Engineer: The target is a tail fiber assembly protein from Enterobacteriaceae.

Target sequence: MNTYKFSSNIFYPYALEQDYRAAGTWPDDGCDVSDAVYREFTAEPPPGKMRITGVDGMPAWQALPPLTKEQLVNLMEQQRQMLRSKADLEISWRQDAADAGMITEKEMAELALWKTYRVLVMRLDSSTVPKIIWPSLPETINN

Starting minibinder sequence: MSEKEKRQVFLKAIRDSQRRFLRAVVRAQASGFSDDGPELERQAKQYYRDFRNFLRLAEFILRRRAESQ

Computed backbone of the complex, before any changes:
């Protein structure tokens, strides 16, 4: 039993067709699909796959296209900035505690780990895309 | 199909799509600094598109109800 229309990689339930038409967004084209097809293609994709509209108009799993070197470098730099900012926050308040003579032994060990992490993050070579080995985030020392 | 049954289909679609999106965001954040991060981010964006489709319809329906009072 077909309970959805699949159009442009989006599923539209027929139960809501009247509402979609009132909104002016019911698709003119597309394929009718079953609830089982809907559940399959809205569930977690197989590894390395992404839902597309197949050549027959039905949903299909396709391997993700490789990113260009430029796209990989840009993502790497965005990730570097996020990791640097996290390390800066974790260092900043621990450094303040050290400067005030209030730092605990645990916080001092964590400060050293975050400083090491920040150095490793800043030393990553963006020219090694697509294969980058990001350093692991420091875990809490007690546990 | 009754209005009650139609509303149940709609609410389930919103809840399920939102849950998939939020789970994907959590997974992408947990793996975002690894080699898998870009793939998981793409998957989260796909689930967002699915959720957004239902959310936009819900907003239209609520706006119409408010106007008709």

Analyst: All structures and binding outcomes here are computer predictions, not measurements.

Engineer: The first trial changes the binder's Q to T at position 43. What happens?

Analyst: That is predicted to impair binding. Both side chains rest against the target's P45 from the binder's second helix, but the pose shifts. Shorter, branched threonine may fit this spot less comfortably. The starting design remains our template, the best so far.

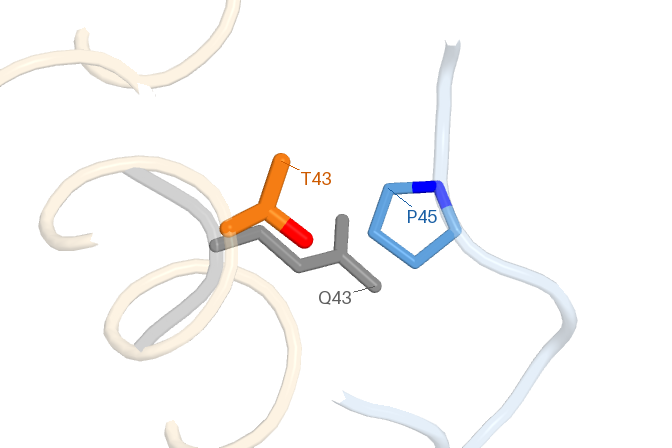
Q to T at position 43 by target P45, with the old side chain gray, the new one orange and target residues blue. Dashes in these pictures mark polar contacts in a single prediction; the text follows the consensus of the predictions, so the two can differ.

Engineer: What about I to Q at position 61?

Analyst: The calculation strongly disfavors it. Binder I61, late in the second helix, lies against target D19, and with glutamine no reliable bound arrangement emerges. Although aspartate is charged, this contact may depend on nonpolar packing against its carbon atoms.

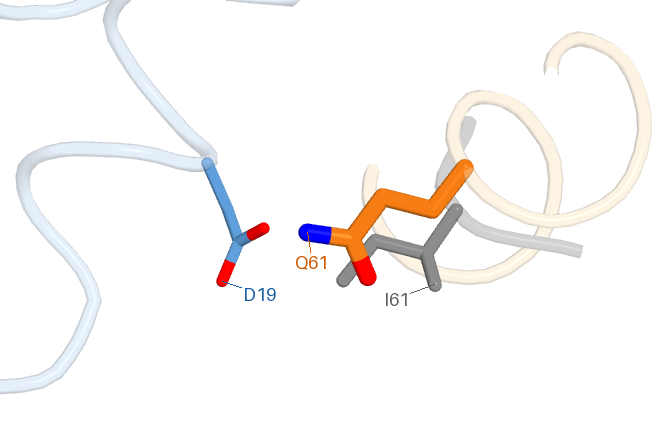
I to Q at position 61, near target D19.

Engineer: Suppose we pair R to W at position 20 with F to W at position 54.

Analyst: The modelled interface deteriorates sharply, leaving the binder's placement uncertain. In the template, R20 in the first helix hydrogen-bonds to the backbone of target T42, while F54 in the second sits on target P13. Tryptophan could disrupt the former or crowd the latter; the pair cannot tell us which.

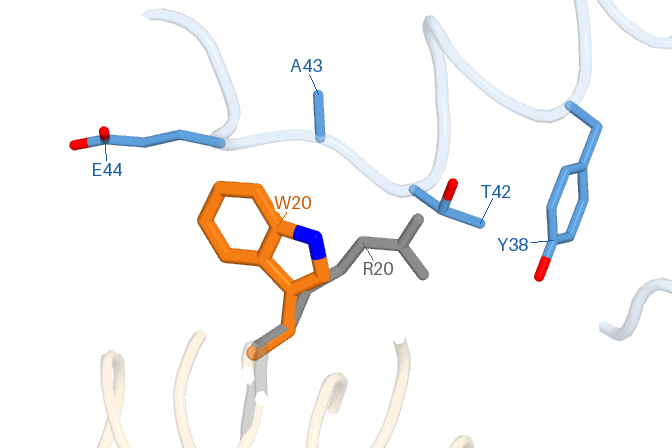
R to W at position 20, with target Y38, T42, A43 and E44.

Engineer: Next come K to R at position 6, F to I at 33, F to W at 54 and R to L at 64.

Analyst: This set is predicted to be very damaging, and yields no dependable complex. In the template, K6 forms a salt bridge with target D19, F33 in the loop between the helices contacts target M82 and L83, and R64 only grazes target A22. Tryptophan at 54 recurs from the previous trial, which makes it a suspect without isolating it.

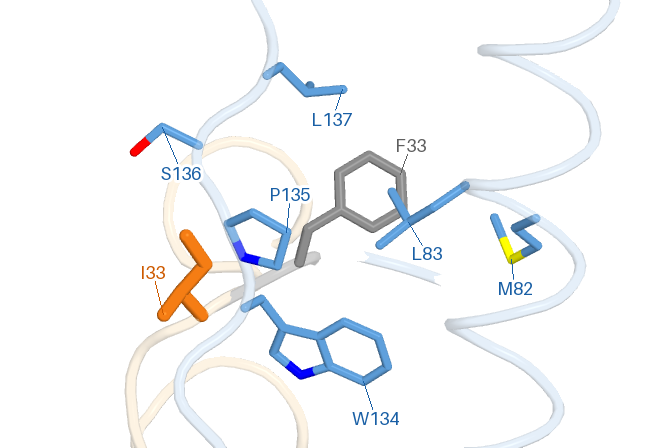
F to I at position 33, with target M82, L83 and W134.

Engineer: And K to H at position 6, R to Y at 27, Q to I at 43 and Q to H at 46?

Analyst: Predicted binding is severely impaired, with no trustworthy pose to inspect. The template has salt bridges from K6 to target D19 and from R27 to target E44, plus a hydrogen bond from Q46 to target N9. Tyrosine and mostly neutral histidine would give up both charge pairs, a plausible cost, though the replacements at 43 and 46 may also contribute.

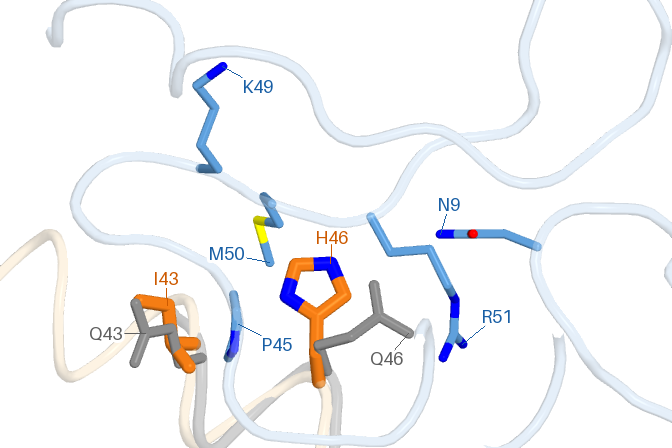
Q to H at position 46 and Q to I at 43, with target N9, P45 and R51.

Engineer: How does F to W at position 33 fare alone?

Analyst: It is disfavored by the calculation. The binder's loop residue leaves target M82 and L83 and settles against M76, Q79 and W134. The larger ring finds new partners, but apparently they do not make up for the original hydrophobic fit.

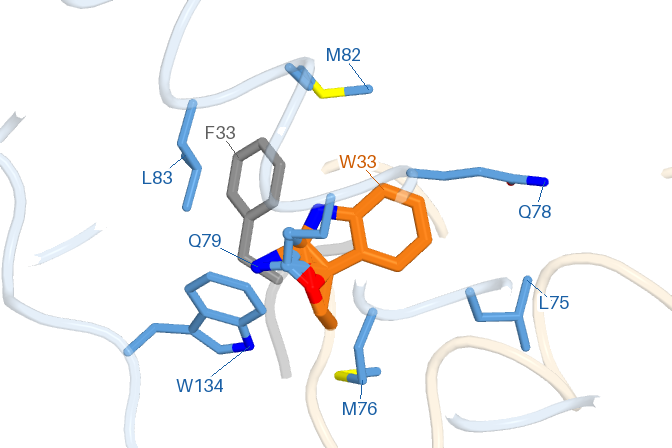
F to W at position 33, among target M76, Q79, M82, L83 and W134.

Engineer: Take A to Y at position 13, S to A at 17, G to R at 32 and N to H at 53.

Analyst: The modelled interface improves, and this becomes the template. Binder A13 had no stable partner, whereas Y13 reaches from the first helix to target Y4, P13 and Y38 and hydrogen-bonds to Y4. Binder H53 preserves asparagine's hydrogen bonds to target Y20 and the F11 backbone, and adds packing against Y12.

Position 17 still makes no lasting contact. Binder R32 merely brushes target M82, giving up glycine's backbone bond to Q79, and binder M1 and K6 loosen their hold around target A15. Adding rings to an aromatic patch probably outweighs those losses, but the credit belongs to the group.

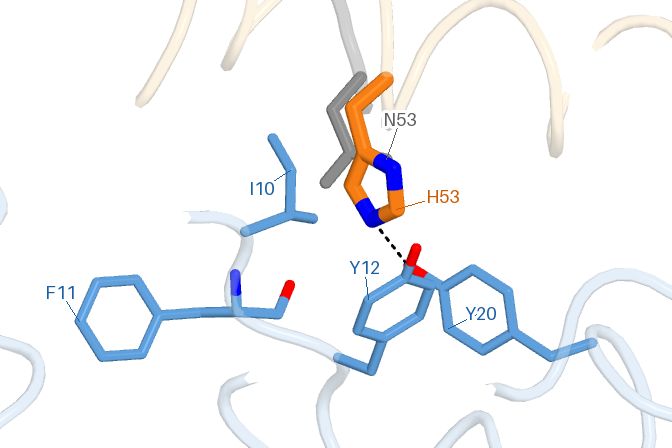
N to H at position 53, with target I10, F11, Y12 and Y20.

Engineer: From there, what about F to G at position 33 with F to L at 54?

Analyst: The pair is predicted to be highly damaging, and no credible docking results. Binder F33 now leans on target Q79, and F54 still covers P13. Glycine removes a side chain and may slacken the loop, while leucine lacks the flat face that stacks well on proline. Either could matter.

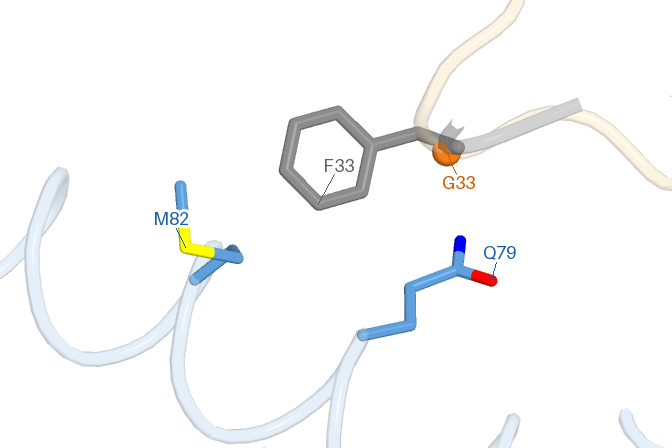
F to G at position 33, near target Q79 and M82.

Engineer: What does K to R at position 6 do by itself?

Analyst: It is predicted to be advantageous, so R6 joins the template. In the current design, lysine only skims target L16, Q18 and D19. Arginine makes a salt bridge with D19 and a hydrogen bond to Q18, probably because its broad charged tip can serve both. Its earlier appearance in a disfavored group, on the starting design, concealed this potential.

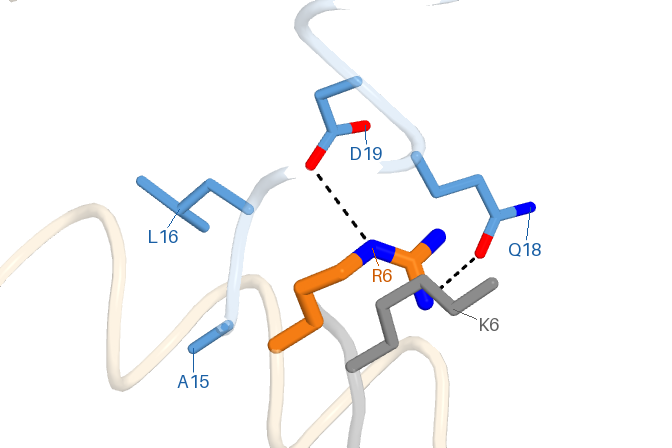
K to R at position 6, with target L16, Q18 and D19.

Engineer: Now K to E at position 4, R to S at 42, F to L at 54 and R to G at 56.

Analyst: These are heavily disfavored by the calculation, which cannot place the binder with confidence. In the template, K4 and R56 have no steady partners, and R42 lightly touches the target around L64. Losing the F54 ring over target P13 is again a candidate cause, as is a glycine weakening the second helix.

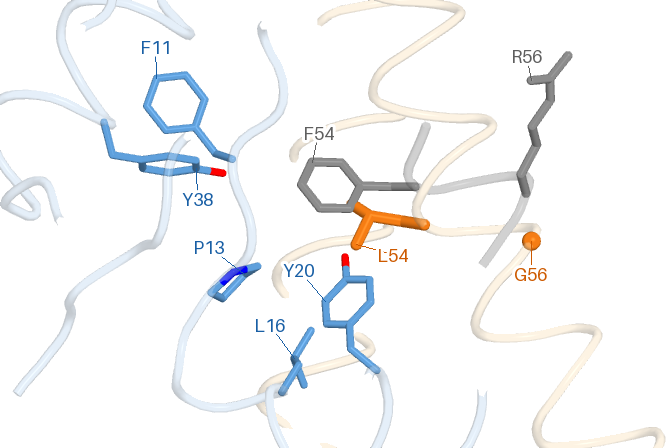
F to L at position 54 and R to G at 56, with target P13, L16 and Y20.

Engineer: Consider V to I at position 9, P to F at 38, E to I at 39 and D to P at 50.

Analyst: The modelled interface deteriorates greatly. There is some new packing: binder I9 meets target A15, and F38 adds target L72 to its neighbors L67 and L75. But binder I39 cannot keep glutamate's hydrogen bond to the target's G48 backbone, and P50 loses the salt bridge with target R51. Proline may also distort the second helix, consistent with binder Y47 and H53 each losing a bond to the target's backbone.

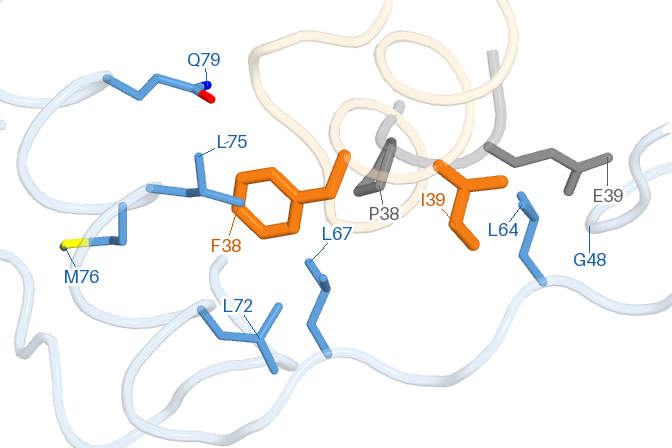
E to I at position 39 and P to F at 38, with target G48, L64, L67, L72 and L75.

Engineer: What follows from R to F at position 6, R to L at 27, R to D at 32 and F to I at 33?

Analyst: They are predicted to impair binding badly, and the pose is unresolved. The template's R6 and R27 pair with target D19 and E44, which neither hydrophobic replacement can do. That may explain it, although the binder's loop also changes charge beside target M82 and loses its ring at Q79.

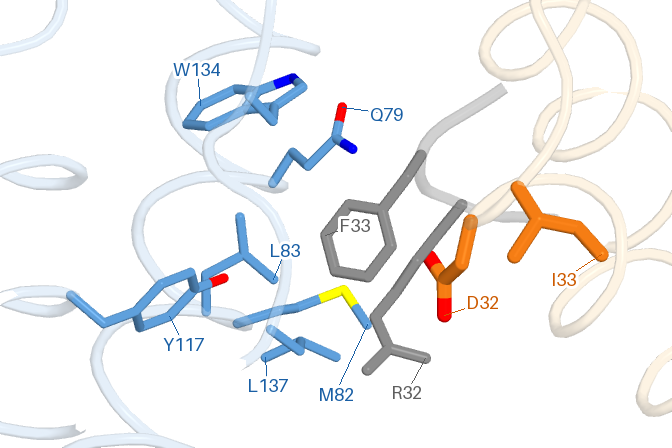
F to I at position 33 and R to D at 32, with target Q79, M82 and W134.

Engineer: Try K to E at position 4, F to G at 33, R to S at 42 and Y to F at 47.

Analyst: The calculation disfavors this by a wide margin. The pose moves, binder G33 hardly reaches target Q79, and binder R20 loses a hydrogen bond to target Y38. Position 4 stays out of contact and 42 remains marginal. Binder Y47, in the second helix, hydrogen-bonded to the backbone of target T42, A43 and E44; phenylalanine lacks the hydroxyl and packs against A43 and P45 instead. Several losses coincide, so the cause is open.

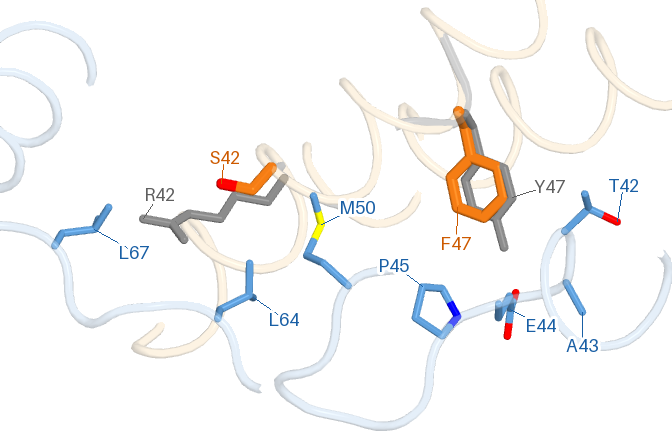
Y to F at position 47 and R to S at 42, with target T42, A43, E44, P45 and L64.

Engineer: And M to K at position 1 with Y to F at 47?

Analyst: That is predicted to be tolerated, with essentially no change, and the template stays. Position 1 gives up only a faint touch on target A15. Binder F47 again trades hydrogen bonds for packing, while binder R42 and Q43 gain bonds to the backbone of target P65 and K49, perhaps compensating. So the missing hydroxyl alone is unlikely to explain the previous trial.

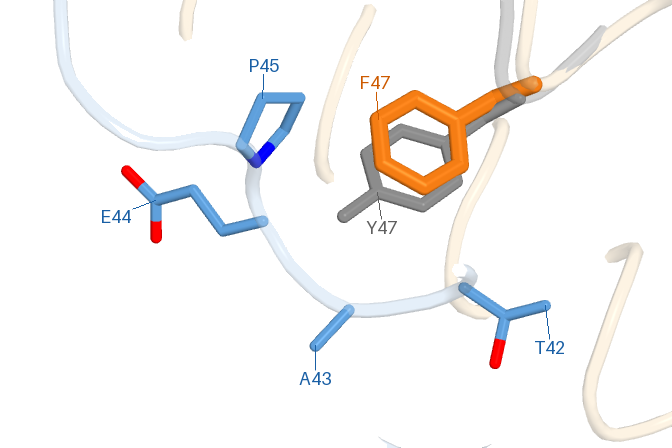
Y to F at position 47, beside target T42, A43, E44 and P45.

Engineer: How about F to L at position 10 and L to K at 40?

Analyst: Together they are predicted to improve binding, and both enter the template. Binder L10 contacts target L16 just as phenylalanine did, and K40 comes to the edge of target E44, where leucine had no regular partner. Binder V9 now packs against target L16, and R6 against Q18 and D19. The smaller leucine may let the first helix nestle closer, and lysine may attract the glutamate, but their effects are not separated.

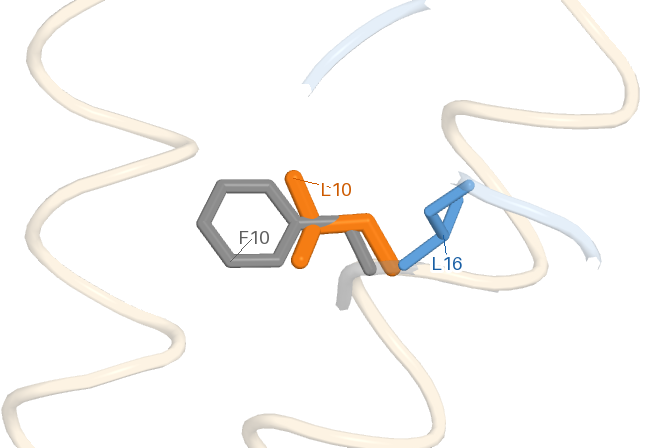
F to L at position 10, beside target L16.

Engineer: What about R to W at position 6, P to L at 38, Y to F at 47 and D to R at 50?

Analyst: The combination is predicted to be severely damaging, with no convincing bound structure. Tryptophan cannot preserve the template's salt bridge from R6 to target D19, and arginine at 50 would put a positive charge beside target R51. Those seem likelier causes than the previously tolerated F47, though replacing P38 against target L67 and L75 could matter too.

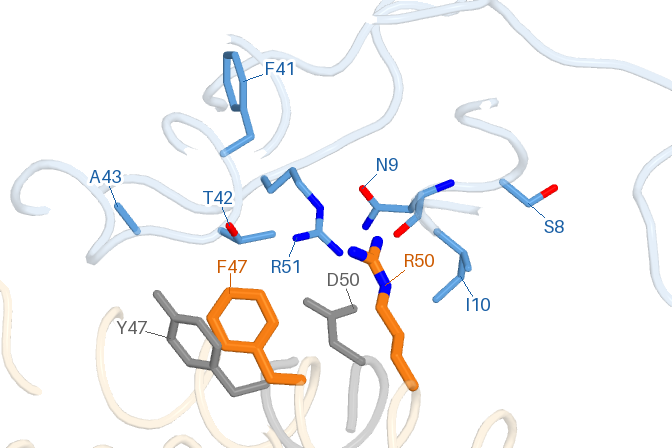
Y to F at position 47 and D to R at 50, with target T42, A43 and R51.

Engineer: Which design is best overall?

Analyst: The current template, carrying R6, L10, Y13, A17, R32, K40 and H53. Its predicted binding is far better than the starting design's, and its interface is modelled with confidence.

Final sequence: MSEKERRQVLLKYIRDAQRRFLRAVVRAQASRFSDDGPEKERQAKQYYRDFRHFLRLAEFILRRRAESQ

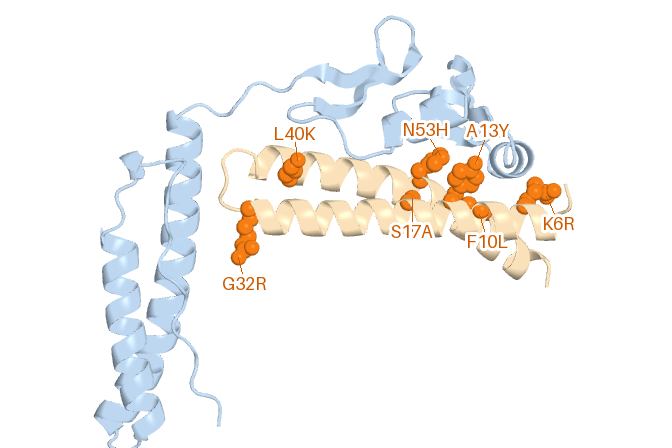
The final complex, with the target pale blue, the binder pale orange and side chains that differ from the start as orange spheres.

Engineer: So what does this target want from a binder?

Analyst: The predictions favor a packed center with matching charges around it. Binder Y13, H53 and F54 set rings against the target's Y4, Y12, P13, Y20 and Y38, while L10, L57 and I61 supply nonpolar packing around target L16 and D19. Binder R6 and R27 pair with target D19 and E44, and D50 with target R51. Binder R20, E39 and Y47 bond to exposed target backbone, though phenylalanine appears acceptable at 47.

Single replacements give the firmest guidance: the calculation prefers arginine to lysine at 6, phenylalanine to tryptophan at 33, glutamine to threonine at 43 and isoleucine to glutamine at 61. More tentatively, since the evidence comes from groups, the predictions argue against removing salt bridges, replacing F54, or putting proline or glycine inside the second helix.